Antibody variants against the human Sin3a PAH domain

The target is a PAH domain of human paired amphipathic helix protein Sin3a: SKHGGGTESLFFDKVRKALRSAEAYENFLRCLVIFNQEVISRAELVQLVSPFLGKFPELFNWFKNFLGYK

The starting binder is an antibody Fv: VH: QVQLQQSGPRLVRPSQTLSLTCAISGDSVSSTNSAWSWIRQSPSRGLEWLGRTLLKRGWFDDYAVSVKSRITVNPDTSRNQFTLQLNSVTPEDTALYYCARSYSTKDSGTDAFDYWGQGTLVTVSS VL: QSALTQPASVSGSPGQSITISCTGTSSNIGAYNYISWYQQHPDKAPKVLLYEVSTRASGVSSRFSGSKSGNTASLTISGLQAEDQADYHCSSLDLGLPIVFGGGTKLTVL

Predicted starting complex, target first:
């Protein structure tokens, strides 16, 4: 959204760099696509992205907070 | 009780399109709690998930990488069925084809396949 | 070649317990708990036994149990019975978001 535009862009850039693999980044983004299509719940999204973000606690916490997930 | 009844030809020639149909009773193809998959089985590769269709915000399709360029799974709400189309088949596509339902409530995914069709053995040969 | 590795066959005597392994990688079994087990009798469609590692499907005997450790999931059948003679398949979600299966295990009850 507009309010998170710069911050969201920075987050995604950091995730892309942290994952160091185009394939891994694409798979991470796929999780977001299926969430936006309502195929999975917010809780499922957190579980699905955990293998990508779990090694990067600051990124993962930012993502959970952005989702409104506790 | 959910039942899945398969139909379609058992012999397909190389380079042609394999088409199979799965008729659903006891559930709706447009149920937002259900997803509808095609899975095939061969001695050399075992069970292989091919793809699915499901309705949430709109119709969503998801396909295995190995067949993504050749596969379409289509719902048919008026007949309460869904179809498999696999283009440009080769003898390696010879297999026993199953349709299957996965059912999930709002909770974390229980995306196991709880109902299966009876299976259709499709031979790809000239 | 199957994405998940299962032994081709296992055998046991009535009343015994047996365990069937299903080994994947950190991109599937190691990454997620979306793991299921299916029983398939000859000339029949597979039937779900377990999902989410250890949850039994409706109507499935408590003799069937599941677990995982690291990249390996396990199905255990206790009190083995003649009707347990069948093929058993495991499945898992993968990081690429397809569903992957094991190659199957033929259980023989002697």
């Amino acid at each position: 959204s507009k309010h998170g535009g710069g911050t969201e862009s920075l987050f995604f850039d950091k995730v892309r760099k942290a994952l160091r693999s185009a394939e891994a980044y694409e798979n991470f983004l796929r999780c977001l696509v299926i969430f936006n299509q309502e195929v999975i719940s917010r809780a499922e999204l957190v579980q699905l992205v955990s293998p990508f973000l779990g090694k990067f606690p600051e990124l993962f916490n930012w993502f959970k907070n952005f989702l409104g997930y506790k | 009780q959910v039942q899945l009844q398969q139909s379609g030809p058992r012999l397909v020639r190389p380079s042609q399109t394999l088409s199979l149909t799965c008729a659903i009773s006891g559930d709706s193809v447009s149920s937002t709690n259900s997803a509808w998959s095609w899975i095939r089985q061969s001695p050399s590769r075992g069970l292989e998930w091919l793809g699915r269709t499901l309705l949430k915000r709109g119709w969503f399709d998801d396909y295995a990488v190995s067949v993504k360029s050749r596969i379409t799974v289509n719902p048919d709400t008026s007949r309460n069925q869904f179809t498999l189309q696999l283009n440009s088949v080769t003898p390696e596509d010879t297999a026993l084809y199953y349709c299957a339902r996965s059912y999930s409530t709002k909770d974390s995914g229980t995306d196991a396949f709880d109902y299966w069709g009876q299976g259709t053995l499709v031979t790809v040969s000239s | 070649q199957s994405a998940l590795t299962q032994p081709a066959s296992v055998s046991g005597s009535p009343g015994q317990s047996i365990t069937i392994s299903c080994t994947g990688t950190s991109s599937n079994i190691g990454a997620y708990n979306y793991i299921s087990w299916y029983q398939q009798h000859p000339d029949k469609a597979p039937k779900v036994l377990l999902y989410e590692v250890s949850t039994r499907a409706s109507g499935v005997s408590s003799r069937f149990s599941g677990s995982k450790s690291g990249n390996t999931a396990s199905l255990t059948i206790s009190g083995l019975q003649a009707e347990d003679q069948a093929d058993y398949h495991c499945s898992s979600l993968d990081l690429g978001l397809p569903i992957v299966f094991g190659g199957g295990t033929k259980l023989t009850v002697l």

Numbering is sequential along each chain. The site is a helical surface of the target, interrupted by a loop from E38 to S41. The heavy chain covers that loop and nearby target I34 and E44, while the light chain lies against a hydrophobic patch around target L48, P51 and F52. All structures and binding outcomes here are computer predictions, not measurements.

The first mutant is heavy-chain R57L+G109V with light-chain A31W+Y32M. The old heavy-chain residues hydrogen-bond to target N36 and E44 respectively. Both light-chain residues touch target P51, and the tyrosine bonds to the target L48 backbone. If you make these edits, predicted binding goes down sharply. No reliable pose emerges, though losing two side-chain hydrogen bonds could contribute.

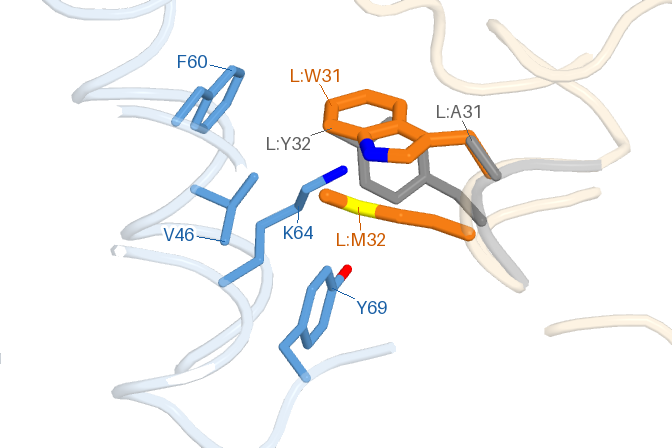
Light-chain Y32M+A31W near target V46, F60, K64 and Y69, with the old binder overlaid on the new pose, old side chains gray, new ones orange and target residues blue. Dashes in these pictures mark polar contacts in a single prediction; the text counts only contacts that most of the models share.

Heavy-chain K56I replaces a lysine lying against target E38 and V39. In predicted binding, this makes the binder far inferior to the running best. The pose is uncertain, but a flexible cation probably suits the acidic loop better than a branched hydrocarbon.

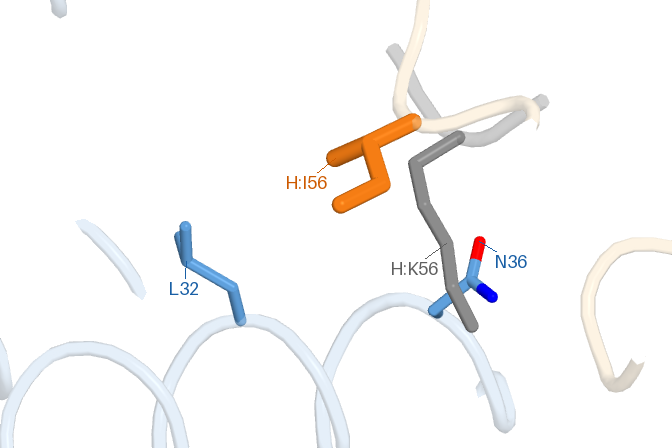
Heavy-chain K56I near target L32 and N36, with the old binder overlaid on the new pose.

Next comes heavy-chain L54F+D107G with light-chain Y32F+L95Q. The heavy-chain leucine touches target V39 and the aspartate grazes target E44, while the light-chain pair covers the hydrophobic patch. With these edits, the modelled complex seems much more loosely bound. Without a dependable pose, the cause stays open.

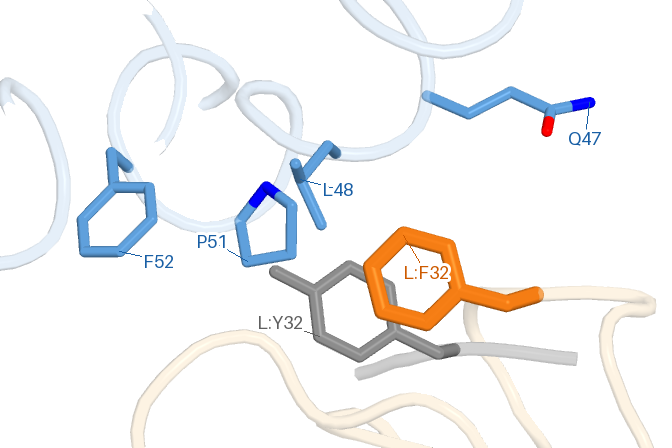
Light-chain Y32F with target Q47, L48, P51 and F52.

Heavy-chain K56R+R57K+Y103P with light-chain T55K swaps the two basic residues beside target E38 and changes two that lack steady contacts. The predicted result is a large setback. There is no trustworthy pose, though proline might distort the heavy-chain CDR3 loop.

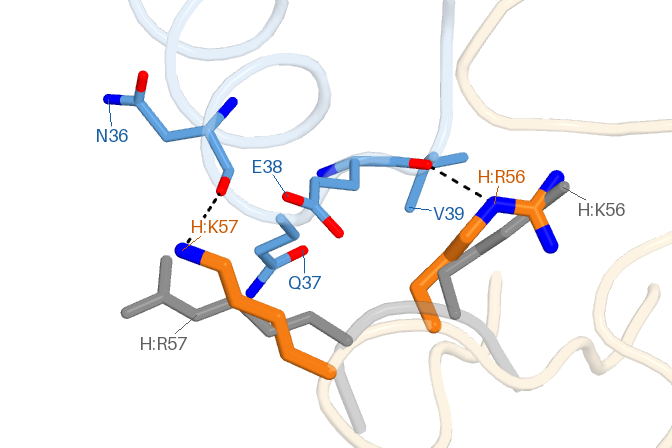
Heavy-chain K56R+R57K with target N36, Q37, E38 and V39.

Heavy-chain K56R+F60Y+T105G+S108G changes the lysine on the target loop, a phenylalanine on target I34, Q37 and V39, and two residues with little or no contact. This mutant's computed binding underperforms the running best. Arginine and tyrosine keep most contacts, but heavy-chain D62 loses its salt bridge to target R30, and light-chain L97 leaves target C31 and L48. The glycines may make their loop too flexible.

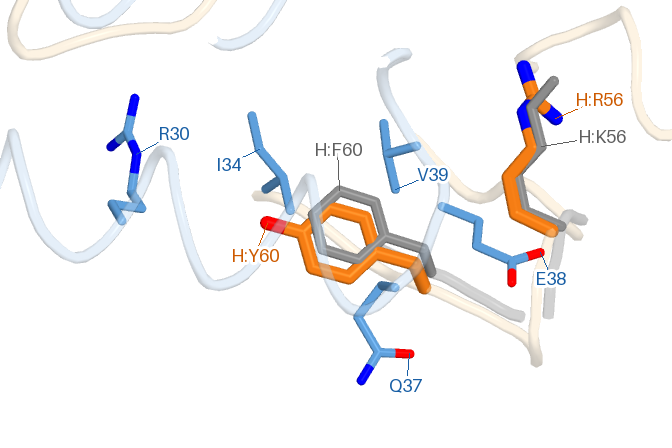
Heavy-chain F60Y+K56R with target R30, I34, Q37, E38 and V39.

Heavy-chain K106D reverses the charge of a residue with no steady target contact. Make this edit, and predicted binding falls steeply. The model settles on no pose, and the old contacts offer no explanation.

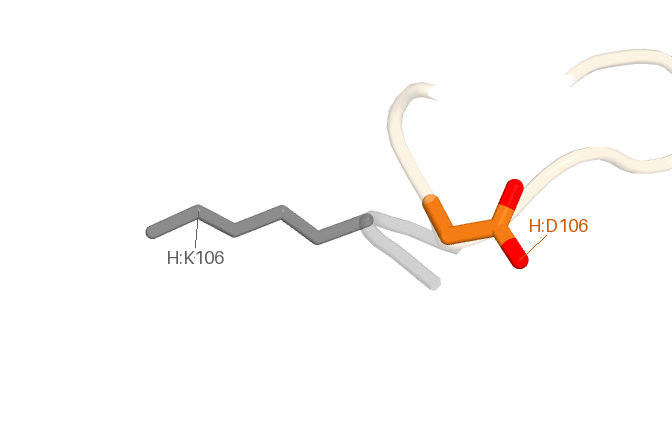
Heavy-chain K106D, with the old binder overlaid on the new pose and no target residue close enough to draw.

Heavy-chain K56R+F60Y, at the positions around target V39, now comes with light-chain G96S, where glycine grazes target N27. In predicted binding, this binder is superior to the running best, and replaces it. Arginine touches target E38, tyrosine keeps all the phenylalanine's partners, and serine brushes target N27 and R30. Since the heavy-chain pair also appears in a losing mutant, the difference presumably lies in adding the serine or omitting the two glycines.

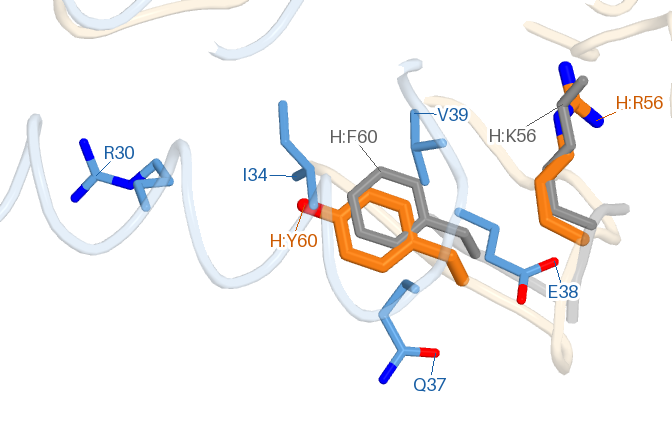
Heavy-chain F60Y+K56R beside target R30, I34, Q37, E38 and V39.

On that background, take heavy-chain R57K+K106D with light-chain S96G. The arginine bonds to the backbone of target N36 and Q37, the lysine has no steady partner, and the serine makes only glancing contact. With these edits, the computed complex seems far more loosely bound. No clear pose forms, as with heavy-chain K106D alone.

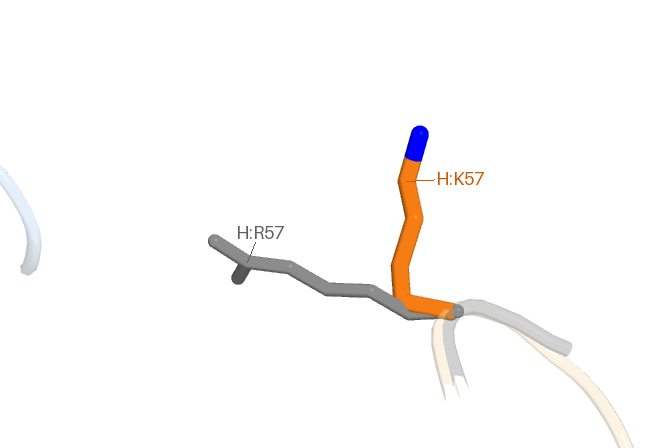
Heavy-chain R57K, with the old binder overlaid on the new pose and no target residue within drawing range.

Heavy-chain R57K+K106D+D111Y with light-chain S96G repeats that set and also replaces an aspartate lacking steady contact. The prediction is an improvement, and all four edits carry forward. Heavy-chain Y111 rests against target E44 and hydrogen-bonds to it, heavy-chain K57 keeps the backbone bond to target Q37, and the light-chain G96 backbone bonds to target R30. Only heavy-chain D111Y separates this mutant from the previous one, so it accounts for the rescue, plausibly by replacing a repelling charge near the glutamate with a hydrogen-bond donor.

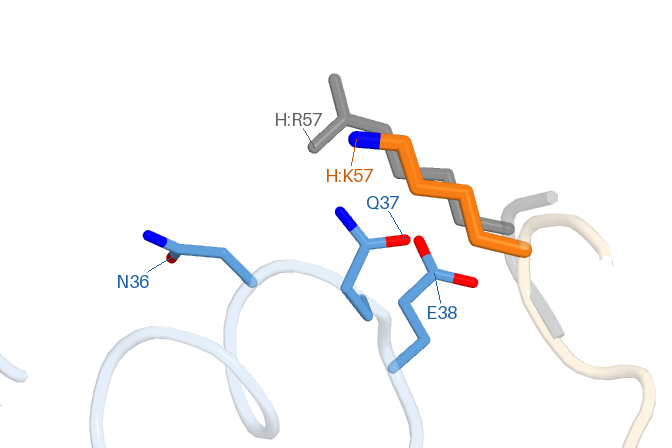
Heavy-chain R57K with target N36, Q37 and E38.

Heavy-chain S108K changes a serine that just reaches target E44. Its predicted binding outperforms the running best, so the edit stays. Lysine also only grazes that glutamate, and heavy-chain Y111 keeps its hydrogen bond there but loses its packing. The contacts do not explain the gain, although longer-range charge attraction might.

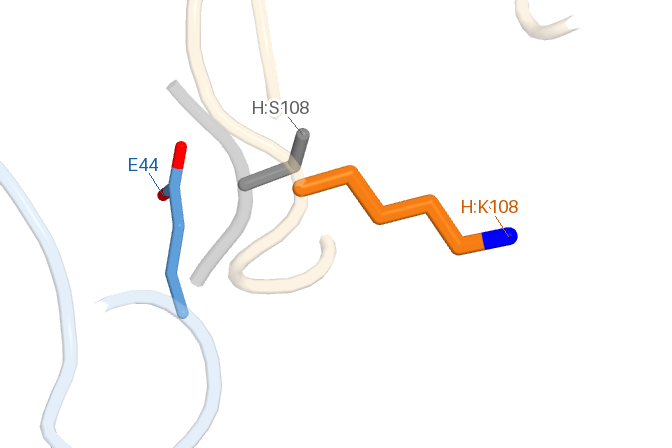
Heavy-chain S108K with target E44.

Heavy-chain S102A with light-chain Y34F+G96V changes a serine without steady contact, a tyrosine that bonds to target Q47 and touches L48, and a glycine skimming target N27 and R30. If you make these edits, expected binding drops a long way. Phenylalanine keeps the packing but cannot form the hydrogen bond, and heavy-chain G109 loses its bond to target E44. These losses may outweigh the valine's new backbone bond to target R30.

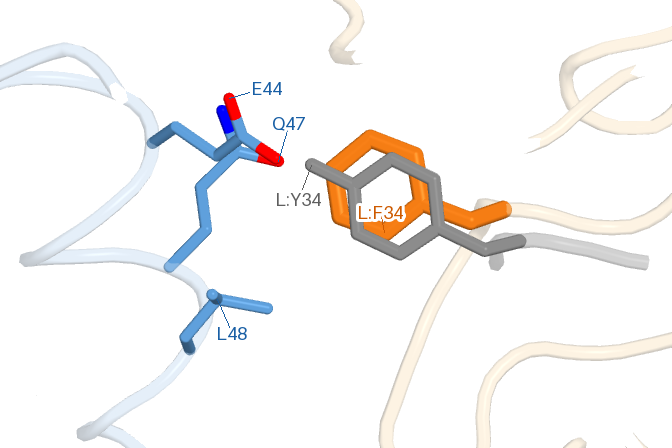
Light-chain Y34F with target E44, Q47 and L48.

Heavy-chain N33G+K108S+Y111R replaces an asparagine with no steady partner, plus the lysine and tyrosine at target E44. In modelled binding, this binder is far inferior to the running best. Arginine forms a salt bridge with that glutamate, but heavy-chain K57 loses target Q37 and heavy-chain Y60 loses target I34. The salt bridge apparently cannot offset the other changes, which include undoing a favorable lysine.

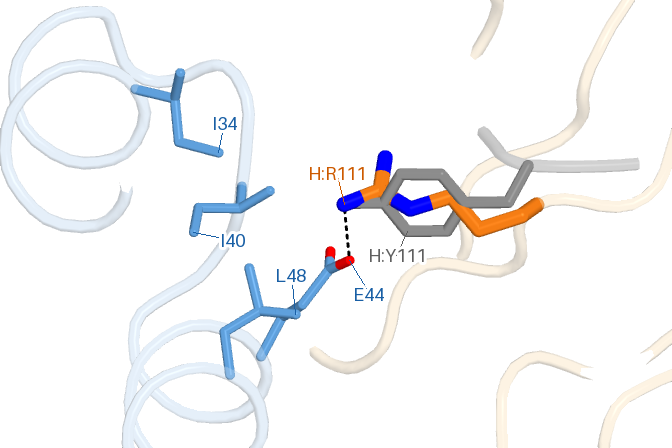
Heavy-chain Y111R with target I34, I40, E44 and L48.

Light-chain L95G removes the side chain resting on target P51 and F52. With this edit, the predicted complex seems much more loosely bound. Glycine merely brushes target N27 and F52, and heavy-chain Y111 loses its bond to target E44. The leucine probably anchors the binder by burying nonpolar surface against the two rings.

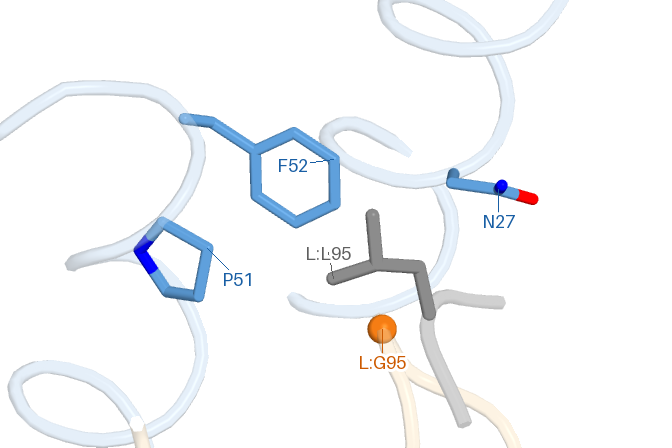
Light-chain L95G with target N27, P51 and F52.

Heavy-chain K108G with light-chain Y32F+L95Q changes the lysine near target E44 and two residues on the hydrophobic patch. This mutant's predicted binding falls far short of the running best. Both light-chain replacements keep their packing partners, but the bond to the target L48 backbone disappears. The missing hydroxyl, a polar amide on a nonpolar surface and the lost charge could each contribute.

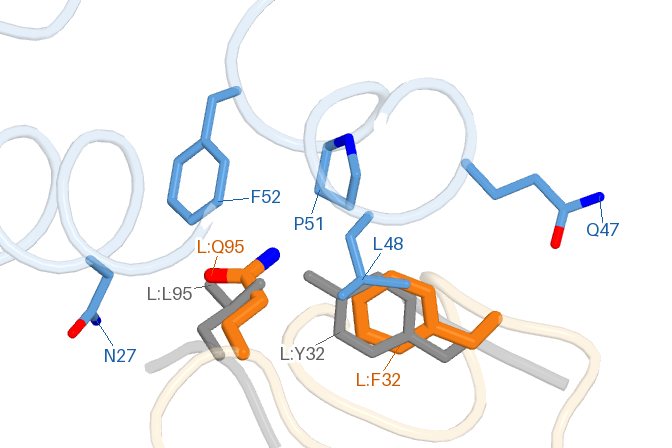
Light-chain Y32F+L95Q with target N27, Q47, L48, P51 and F52.

Heavy-chain K108Y with light-chain L95Q+G96D+L97W changes the same lysine and three consecutive loop residues, which run from the hydrophobic patch to target R30, C31 and I34. Make these edits, and computed binding goes down heavily. The pose is unresolved, though tryptophan may be too bulky for the leucine's place.

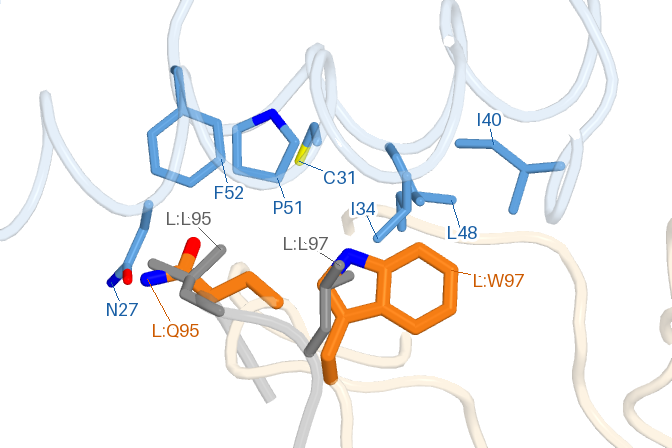
Light-chain L97W+L95Q with target N27, C31, I34, I40, L48, P51 and F52.

Heavy-chain Y60F+D107N with light-chain L97V changes the tyrosine on target I34 and V39, an aspartate on target S41, and the leucine on target R30, C31, I34 and L48. In predicted binding, the result is far inferior to the running best. Phenylalanine keeps its partners and asparagine makes a backbone bond to target S41, but valine has no steady contact. Its shorter reach is the likeliest cause, although that edit is not tested alone.

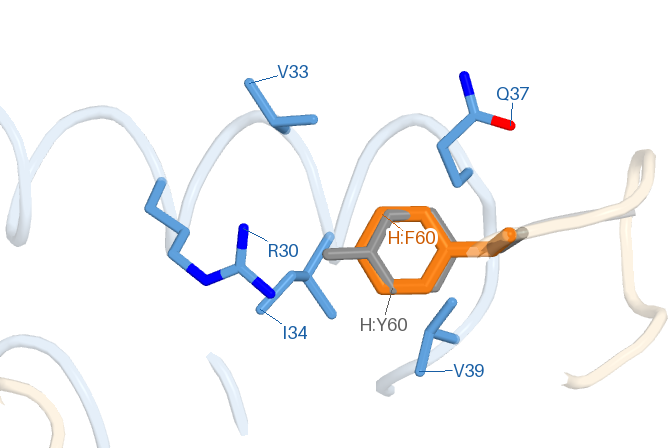
Heavy-chain Y60F with target R30, V33, I34, Q37 and V39.

Light-chain P98Q replaces a proline with no steady target contact. With this edit, the modelled complex seems more tightly bound, and it is kept. Glutamine has no steady contact either, while heavy-chain Y60 regains target Q37 and light-chain A31 leaves target P51. The effect is presumably indirect, perhaps through a less constrained loop backbone.

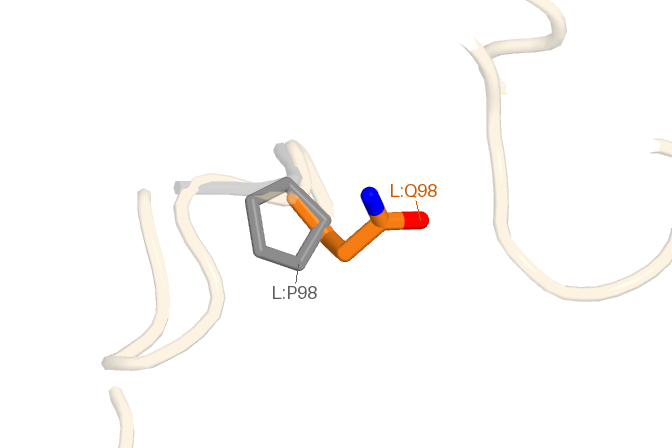
Light-chain P98Q, with no target residue close enough to draw.

That mutant is the overall best and is predicted to bind far better than the start. It carries heavy-chain K56R+R57K+F60Y+K106D+S108K+D111Y and light-chain P98Q: VH: QVQLQQSGPRLVRPSQTLSLTCAISGDSVSSTNSAWSWIRQSPSRGLEWLGRTLLRKGWYDDYAVSVKSRITVNPDTSRNQFTLQLNSVTPEDTALYYCARSYSTDDKGTYAFDYWGQGTLVTVSS VL: QSALTQPASVSGSPGQSITISCTGTSSNIGAYNYISWYQQHPDKAPKVLLYEVSTRASGVSSRFSGSKSGNTASLTISGLQAEDQADYHCSSLDLGLQIVFGGGTKLTVL

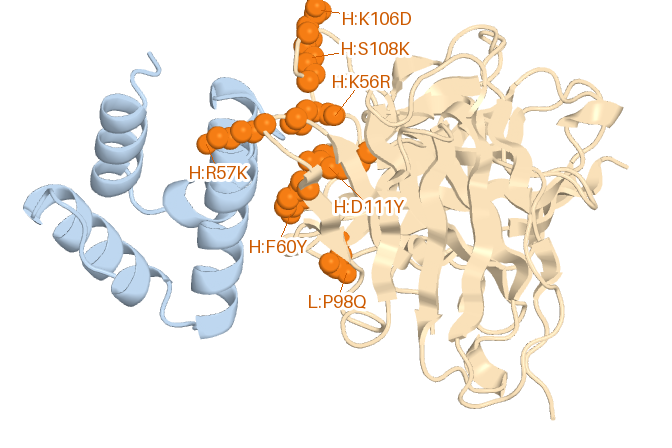
The whole final complex, with the target pale blue, the binder pale orange and side chains that differ from the start as orange spheres.

The predictions favor leucines at light-chain 95 and 97, the first on target P51 and F52, the second on target R30, C31, I34 and L48. Beside them, they favor tyrosines at light-chain 32 and 34, which both pack and hydrogen-bond, the latter to target E44 in the final model. Around target E38 and V39, the preferred arrangement is basic residues at heavy-chain 56 and 57, with leucine at 54 and an aromatic ring at 60. Near target E44, it is tyrosine at heavy-chain 111 and lysine at 108, alongside the backbone bond from heavy-chain G109.

The predictions argue against stripping the side chain from light-chain 95, and against aspartate at heavy-chain 106 while 111 is also aspartate. Less certainly, because those edits come in groups, they disfavor a polar residue at light-chain 95, resizing light-chain L97, and removing the hydroxyl from light-chain Y32 or Y34.